# A minibinder for an AMIN-like domain-containing protein

The target was an AMIN-like domain-containing protein from an Acidimicrobiia bacterium.

Target sequence: MRGPVVAVVLAMTMATAACSGSSSKATKASTTTVAIATTSTSALSSTTTAGSTSPVSAAPTQPTAHLVAVRAARQGTSDRVVFEFSDRVPGYKIAYTSERLSDTAGRQVTVTGSATLLVRMESAGGFNLDTGKPTYTGPKQVQPTGTQAVQQLAQVDDFEGVLRWAIGVRGQVGFKVSTLTSPARLAIDVGS

Starting binder sequence: MTEEEILRRFRARNNEPDFTAKDIDAIFEKFGERAREALETGDEARLERIRADMELFMRQLLAE

Computed backbone of the complex, before any changes:
């Protein structure tokens, strides 16, 4: 029984997973609460308006962007969530959702908070598909410290070039989206 | 190596203590569903992306 590369191998009927060889490389999954006060040279925010609860989007970019870090911290009067990339900021759709969120296995993904802000990043992922190696090795659940509105972050899935993360928020508060450079970052300022 | 041992190692490596054989089956079923959709639309790029995702998942399952 072998599934070489052909479309036949991709057919659903190979679903009986006969297990063979494996390795035990422990990837520490920690609830990381890191408020890193790095000397960030603030990139320019091109437009700053009062926060809104309406969806915000930007078209996909190419080639695929690779996630390297996720963090959240209080910044002034808002909480800033940052998705950092090694190359460019991908396209995105960011909106509050009441949908049940499921990962690729169909398991429910939840975050602490009475509202969930879904960050859908398009043409993005935490793996380099050419090398087969992860680019994001941080925790898939993040418990920020010192934030007021943002309570938890969690990866929903990373599949077919779509990367989804959920932000648990203390309520449906306004947010602003900006992109930063050096390094490439998608920043979401929640609350005020 | 048995399925239970593979699951035990995968759970530890990925901090997924509740991961089960049914989850493996569900993931491959999702790959199959998405591959059929890509074939129906003739979307070769999507099909290749699904193949790469599946290969990565299999590598993670079989990693030592």

All structures and effects on binding were computed rather than measured, so they may be mistaken.

## The binder's contacts around target Arg107 and Phe159

The design Ile6Tyr/Arg13Gln/Glu16Tyr ranked lower than the starting binder, which remained the running best. The helix 1 positions, 6 and 13, made no stable contact before or after. In the binder's loop, Glu16 had formed a salt bridge with target Arg107, whereas tyrosine lay against that arginine and hydrogen-bonded to target Asp103. Losing the charge may have hurt, although binder Asp18 took up a salt bridge with Arg107 in the shifted pose.

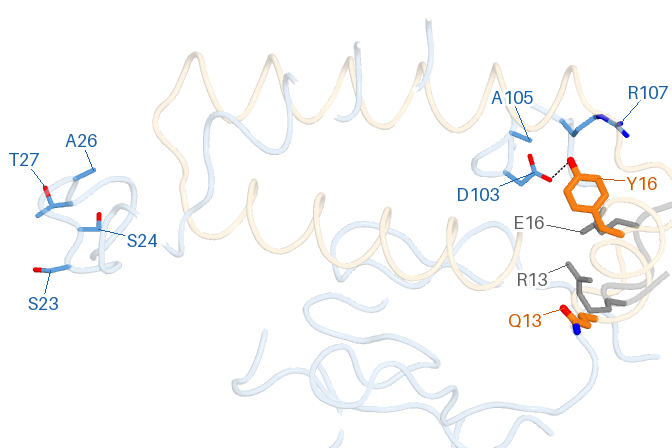
Glu16Tyr and Arg13Gln with target Asp103, Ala105 and Arg107, showing old side chains in gray, new ones in orange and target residues in blue. Throughout, dashed lines are the polar contacts of just the one model drawn; the text follows the consensus of the predictions, so the two can differ.

Phe31Ile increased predicted affinity and became the running best. Both side chains at this helix 2 position rested against target Phe159, and the pose shifted. The smaller, branched isoleucine may have fitted the ring better, though the contacts alone did not explain the gain.

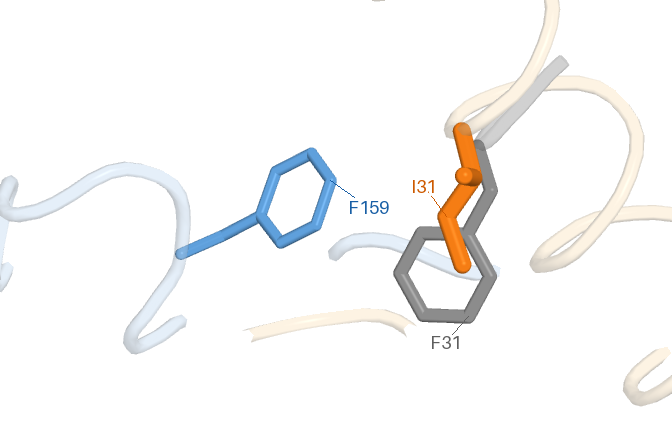
Phe31Ile beside target Phe159.

Asp23Leu/Ile27Arg/Asp53Glu was strongly disfavored by the calculation and was dropped. No reliable binding pose emerged. In helix 2, Asp23 had touched target Ala105 and Arg107, and Ile27 target Thr104 and Ala105. In helix 3, Asp53 had met target Phe159 and hydrogen-bonded to the backbone of target Glu160. Any of the replacements could have disrupted the fit.

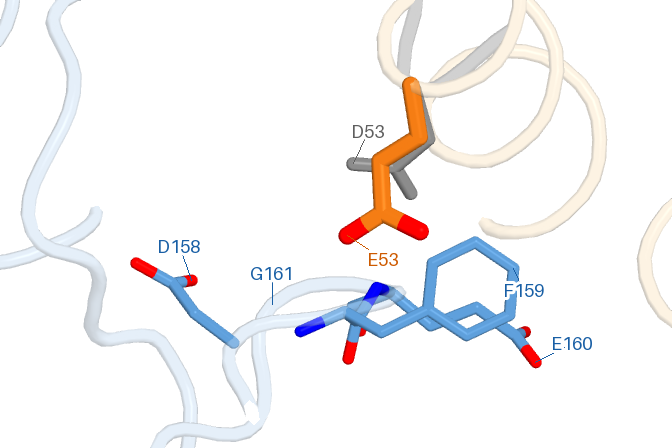
Asp53Glu overlaid on the earlier pose, with target Asp158, Phe159 and Glu160.

With Asp53His, predicted affinity decreased sharply, and aspartate was kept. Histidine still touched target Phe159 and reached target Leu129, but the hydrogen bond to the Glu160 backbone was gone and the pose moved. A short carboxylate was probably well placed to accept that bond, and added surface contact did not compensate.

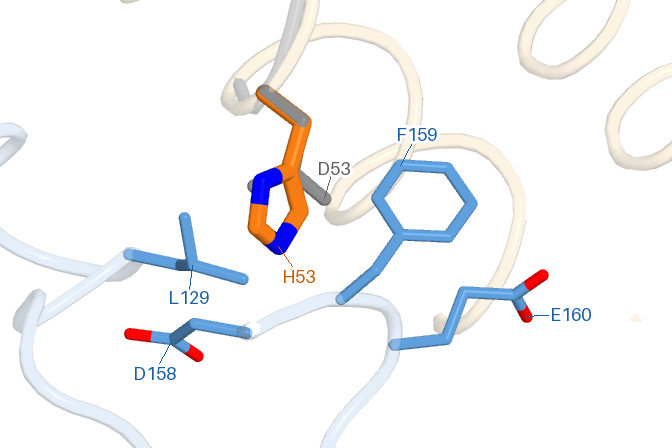
Asp53His in the new pose, with target Leu129, Phe159 and Glu160.

Phe19Leu ranked far lower than the running best and was discarded. Phe19, in the binder's loop, had lain against target Arg107, and with leucine the complex could not be modelled confidently. An aromatic ring can pair with arginine's flat, charged group in a way leucine cannot, though the ring may also have supported the binder's fold.

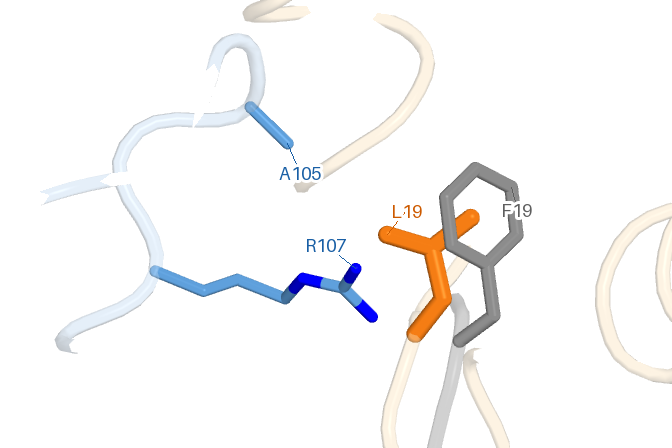
Phe19Leu overlaid on the earlier pose, with target Ala105 and Arg107.

## Helix 3 along target Phe127, Leu129 and Glu160

The calculation favored Arg51Glu/Glu55Arg/Arg59Glu, which became the running best. Positions 51 and 55 of helix 3 had made no lasting contact, and Arg59 had only grazed target Leu129, Thr131 and Gly132. Now Glu51 met target Leu129, Arg55 target Phe127, and Glu59 target Pro134. The shifted pose also let binder Asn14 and Asn15 hydrogen-bond to the backbone at target Lys140 and Gln141. The broader contact probably helped, but no single charge reversal could be credited.

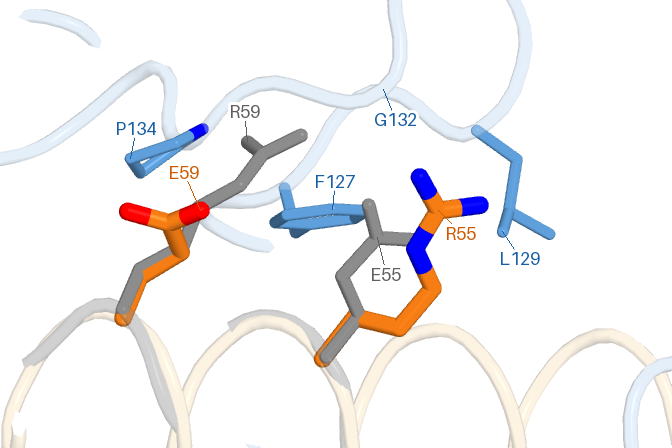
Glu55Arg and Arg59Glu in the new pose, with target Phe127, Leu129, Gly132 and Pro134.

Ile50Tyr was expected to reduce affinity greatly and was not retained. Ile50 had sat against target Glu160. Tyrosine hydrogen-bonded to that residue and also touched target Phe159, but the pose changed, parting binder Arg46 from Glu160 and binder Glu51 from target Leu129. The position seemed to need a close steric fit more than another hydrogen bond.

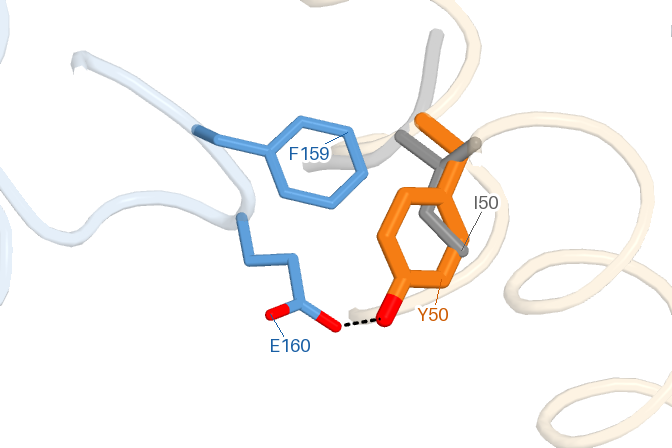
Ile50Tyr in the new pose, with target Phe159 and Glu160.

Leu56Phe ranked higher and was carried forward as the running best. Leucine had contacted target Gly126 and Phe127, while phenylalanine lay against Phe127 and Gly132. As the pose adjusted, binder Arg55 gained hydrogen bonds to the backbone of target Leu129 and Asp130, and binder Glu59 reached Gly132, although the bonds from Asn14 and Asn15 were lost. The larger ring plausibly seated helix 3 better against this target loop.

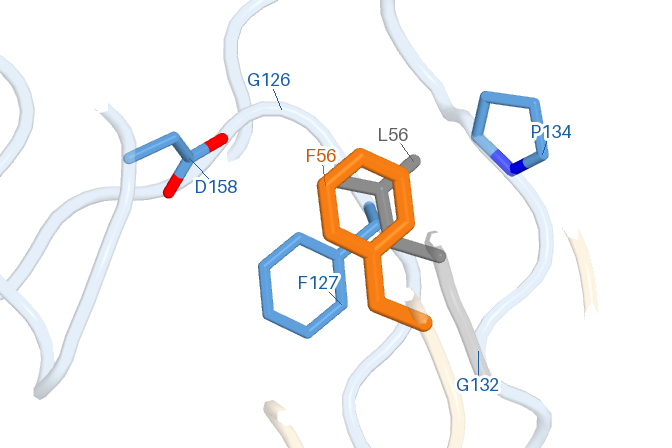
Leu56Phe with target Gly126, Phe127 and Gly132.

## Helices 2 and 3 across the binding face

Gly32Lys left predicted affinity essentially unchanged, so the running best stood. Glycine in helix 2 had made no stable contact. Lysine reached target Met12, and binder Asn14 hydrogen-bonded to target Lys140 in the altered pose, but these additions apparently offered no net benefit.

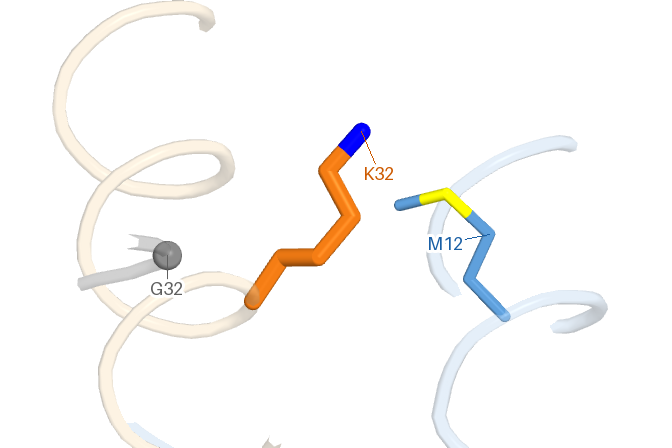
Gly32Lys beside target Met12.

Predicted affinity decreased with Ala21Glu/Asp53Ile/Phe56Glu, and the design was set aside. Ala21 in helix 2 had brushed target Arg2, whereas glutamate found no steady partner. Ile53 touched target Leu129, Phe159 and Glu160 but could not form aspartate's hydrogen bond. Glu56 stayed beside target Phe127 and lost Gly132, and binder Arg55 lost its bonds to the target backbone. Exchanging polar and nonpolar character at 53 and 56 was a likely cause, though the effects could not be separated.

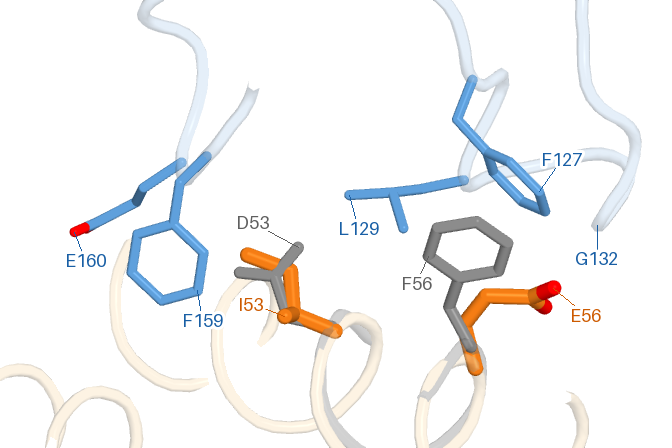
Asp53Ile and Phe56Glu in the new pose, with target Phe127, Leu129, Gly132, Phe159 and Glu160.

Ile27Val/Lys30Tyr/Ile50Val fell far below the running best in rank and was abandoned. Its placement on the target was uncertain. Ile27 had contacted target Thr104 and Ala105, Lys30 target Thr104 and Phe159, and Ile50 target Glu160. Shortening the isoleucines might have loosened the fit, or the tyrosine might have crowded it.

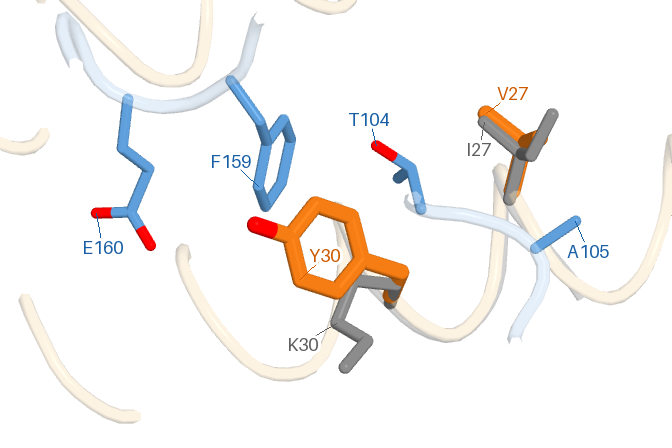
Ile27Val and Lys30Tyr overlaid on the earlier pose, with target Thr104, Ala105, Phe159 and Glu160.

The calculation heavily disfavored Arg46Asn/Asp53Trp/Met58Val, leaving the running best in place. All lay in helix 3. Asn46 gave up arginine's salt bridge with target Glu160, and Val58 lost methionine's contact with target Val9. Trp53 met target Phe127 and Phe159 and hydrogen-bonded to the backbone of Asp158 instead of Glu160. Binder Arg55 again lost its backbone bonds. The bulky indole may have displaced the helix, but it was not tested alone.

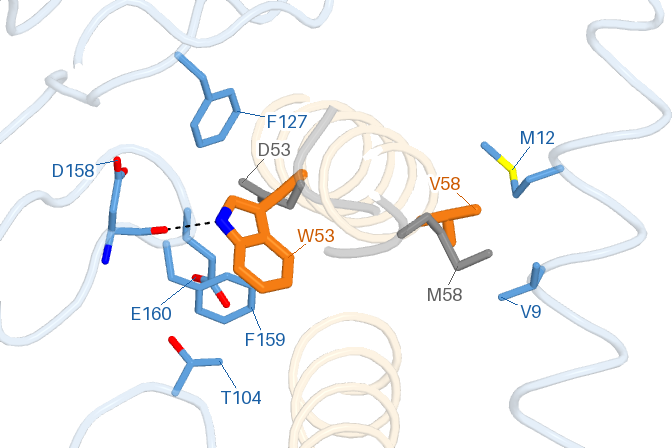
Asp53Trp and Met58Val with target Val9, Phe127, Asp158, Phe159 and Glu160.

## Charged positions around the interface

Glu16Asp ranked about level with the running best and was not adopted. The shorter side chain preserved the salt bridge with target Arg107 as the pose shifted, suggesting that the binder's loop could accommodate either length.

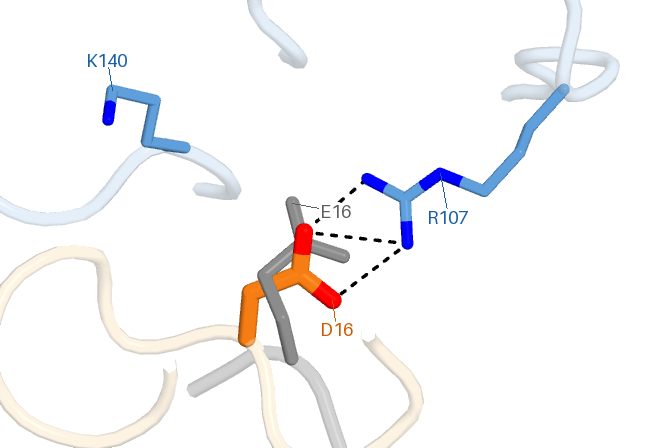
Glu16Asp with target Arg107 and Lys140.

Glu3Arg was neither favored nor disfavored by the calculation, and glutamate stayed. Near the start of helix 1, Glu3 had only skimmed target Arg2 and Val5, while arginine met target Ala18 and Cys19 in a changed pose. Neither arrangement seemed to contribute much.

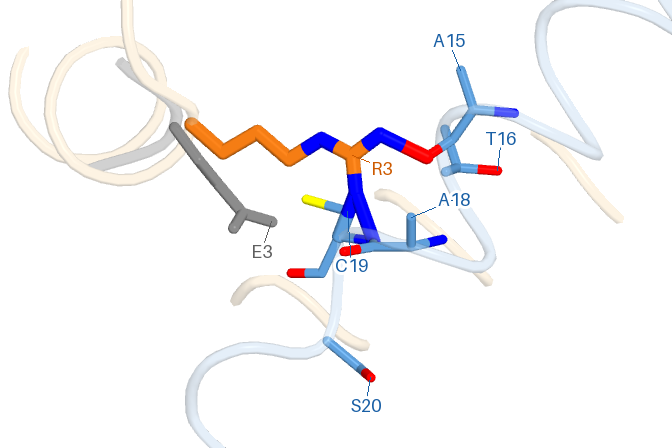
Glu3Arg in the new pose, with target Ala18 and Cys19.

Glu48Lys made little difference to predicted affinity and was not kept. Neither residue at this helix 3 position held a contact with the target, which probably explained why the charge reversal was tolerated.

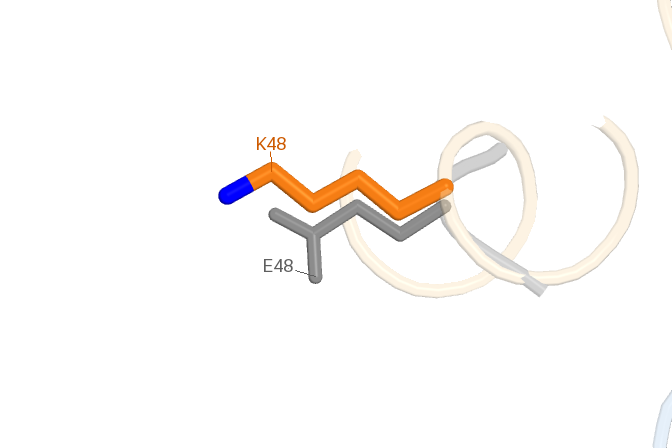
Glu48Lys, with no target residue close enough to be drawn.

Glu16Asn was expected to reduce affinity severely, so glutamate remained. The earlier salt bridge with target Arg107 was unavailable to a neutral amide, and the model settled on no dependable pose. Asparagine is about the size of the tolerated aspartate, which pointed to negative charge as the requirement. The earlier tyrosine design fitted that reading.

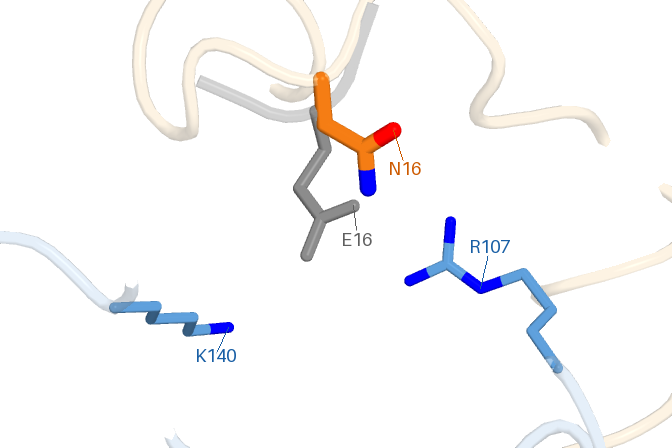
Glu16Asn overlaid on the earlier pose, with target Arg107 and Lys140.

For Asp23Glu/Arg55Lys/Gln60Met, predicted affinity decreased steeply, and the running best was unchanged. The binder could not be placed with confidence. Asp23 had fitted against target Ala105 and Arg107, Arg55 had bonded to the backbone of target Leu129 and Asp130, and Gln60 had just reached target Pro134. Keeping the charges was not enough, perhaps because glutamate was too long or lysine lacked arginine's spread of hydrogen-bond donors.

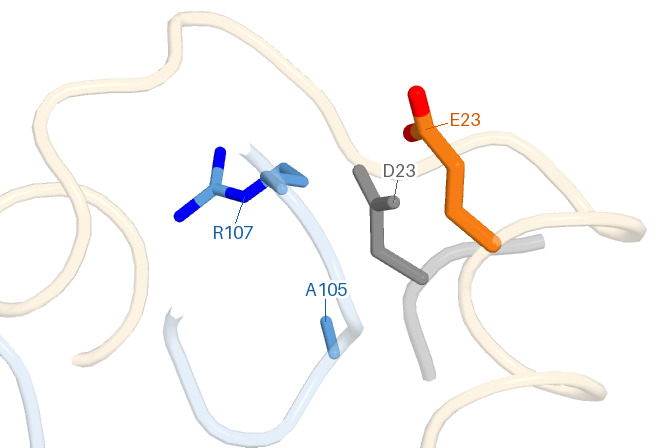
Asp23Glu overlaid on the earlier pose, with target Ala105 and Arg107.

Arg46Thr ranked about the same as the running best and did not displace it. Threonine made only marginal contact with target Glu160, where arginine had formed a salt bridge. That bridge appeared dispensable, possibly because binder Arg34 also paired with Glu160. Its loss was therefore unlikely to explain the result for Arg46Asn/Asp53Trp/Met58Val.

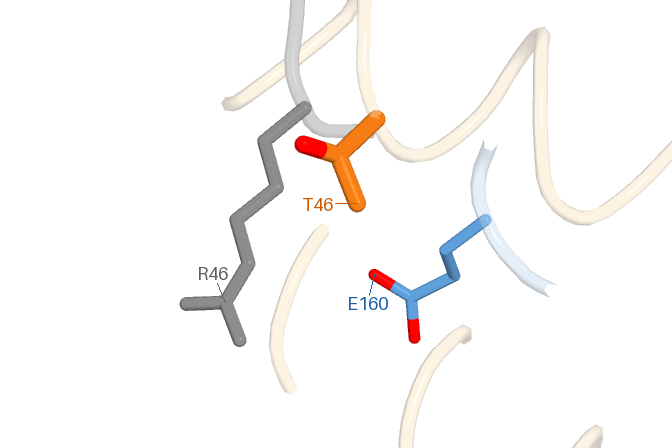
Arg46Thr beside target Glu160.

## The interface as a whole

The best design overall carried Phe31Ile/Arg51Glu/Glu55Arg/Leu56Phe/Arg59Glu. It ranked far higher than the starting binder, and its interface was predicted with confidence.

Best binder sequence: MTEEEILRRFRARNNEPDFTAKDIDAIFEKIGERAREALETGDEARLERIEADMRFFMEQLLAE

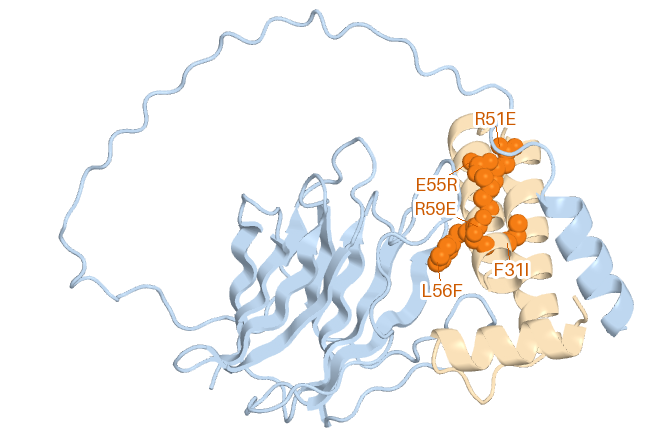
The whole complex, with the target in pale blue, the binder in pale orange and the side chains that differ from the start as orange spheres.

At target Arg107, the predictions favored an acidic residue at binder position 16, either glutamate or aspartate, and phenylalanine at 19. At target Phe159 and Glu160, they favored isoleucine at 31 and 50 and aspartate at 53, with its backbone hydrogen bond. Every design that replaced Asp53 ranked lower, although only histidine was tested alone.

Along the target loop from Phe127 to Lys133, the predictions favored phenylalanine at binder position 56. They also favored Glu51, Arg55 and Glu59 as a group, with Arg55 bonding to the target backbone and Glu59 ultimately forming a salt bridge with target Lys133. Binder Asp23, Ile27 and Lys30 covered target Thr104 and Ala105 and seemed safest left alone, though they were changed only in combinations.

Binder positions 3, 32, 46 and 48 tolerated the single replacements tried there. The changes to avoid, by these predictions, were removing the charge at 16, removing the ring at 19, and putting a bulky ring at 50 or 53, even where it added contacts.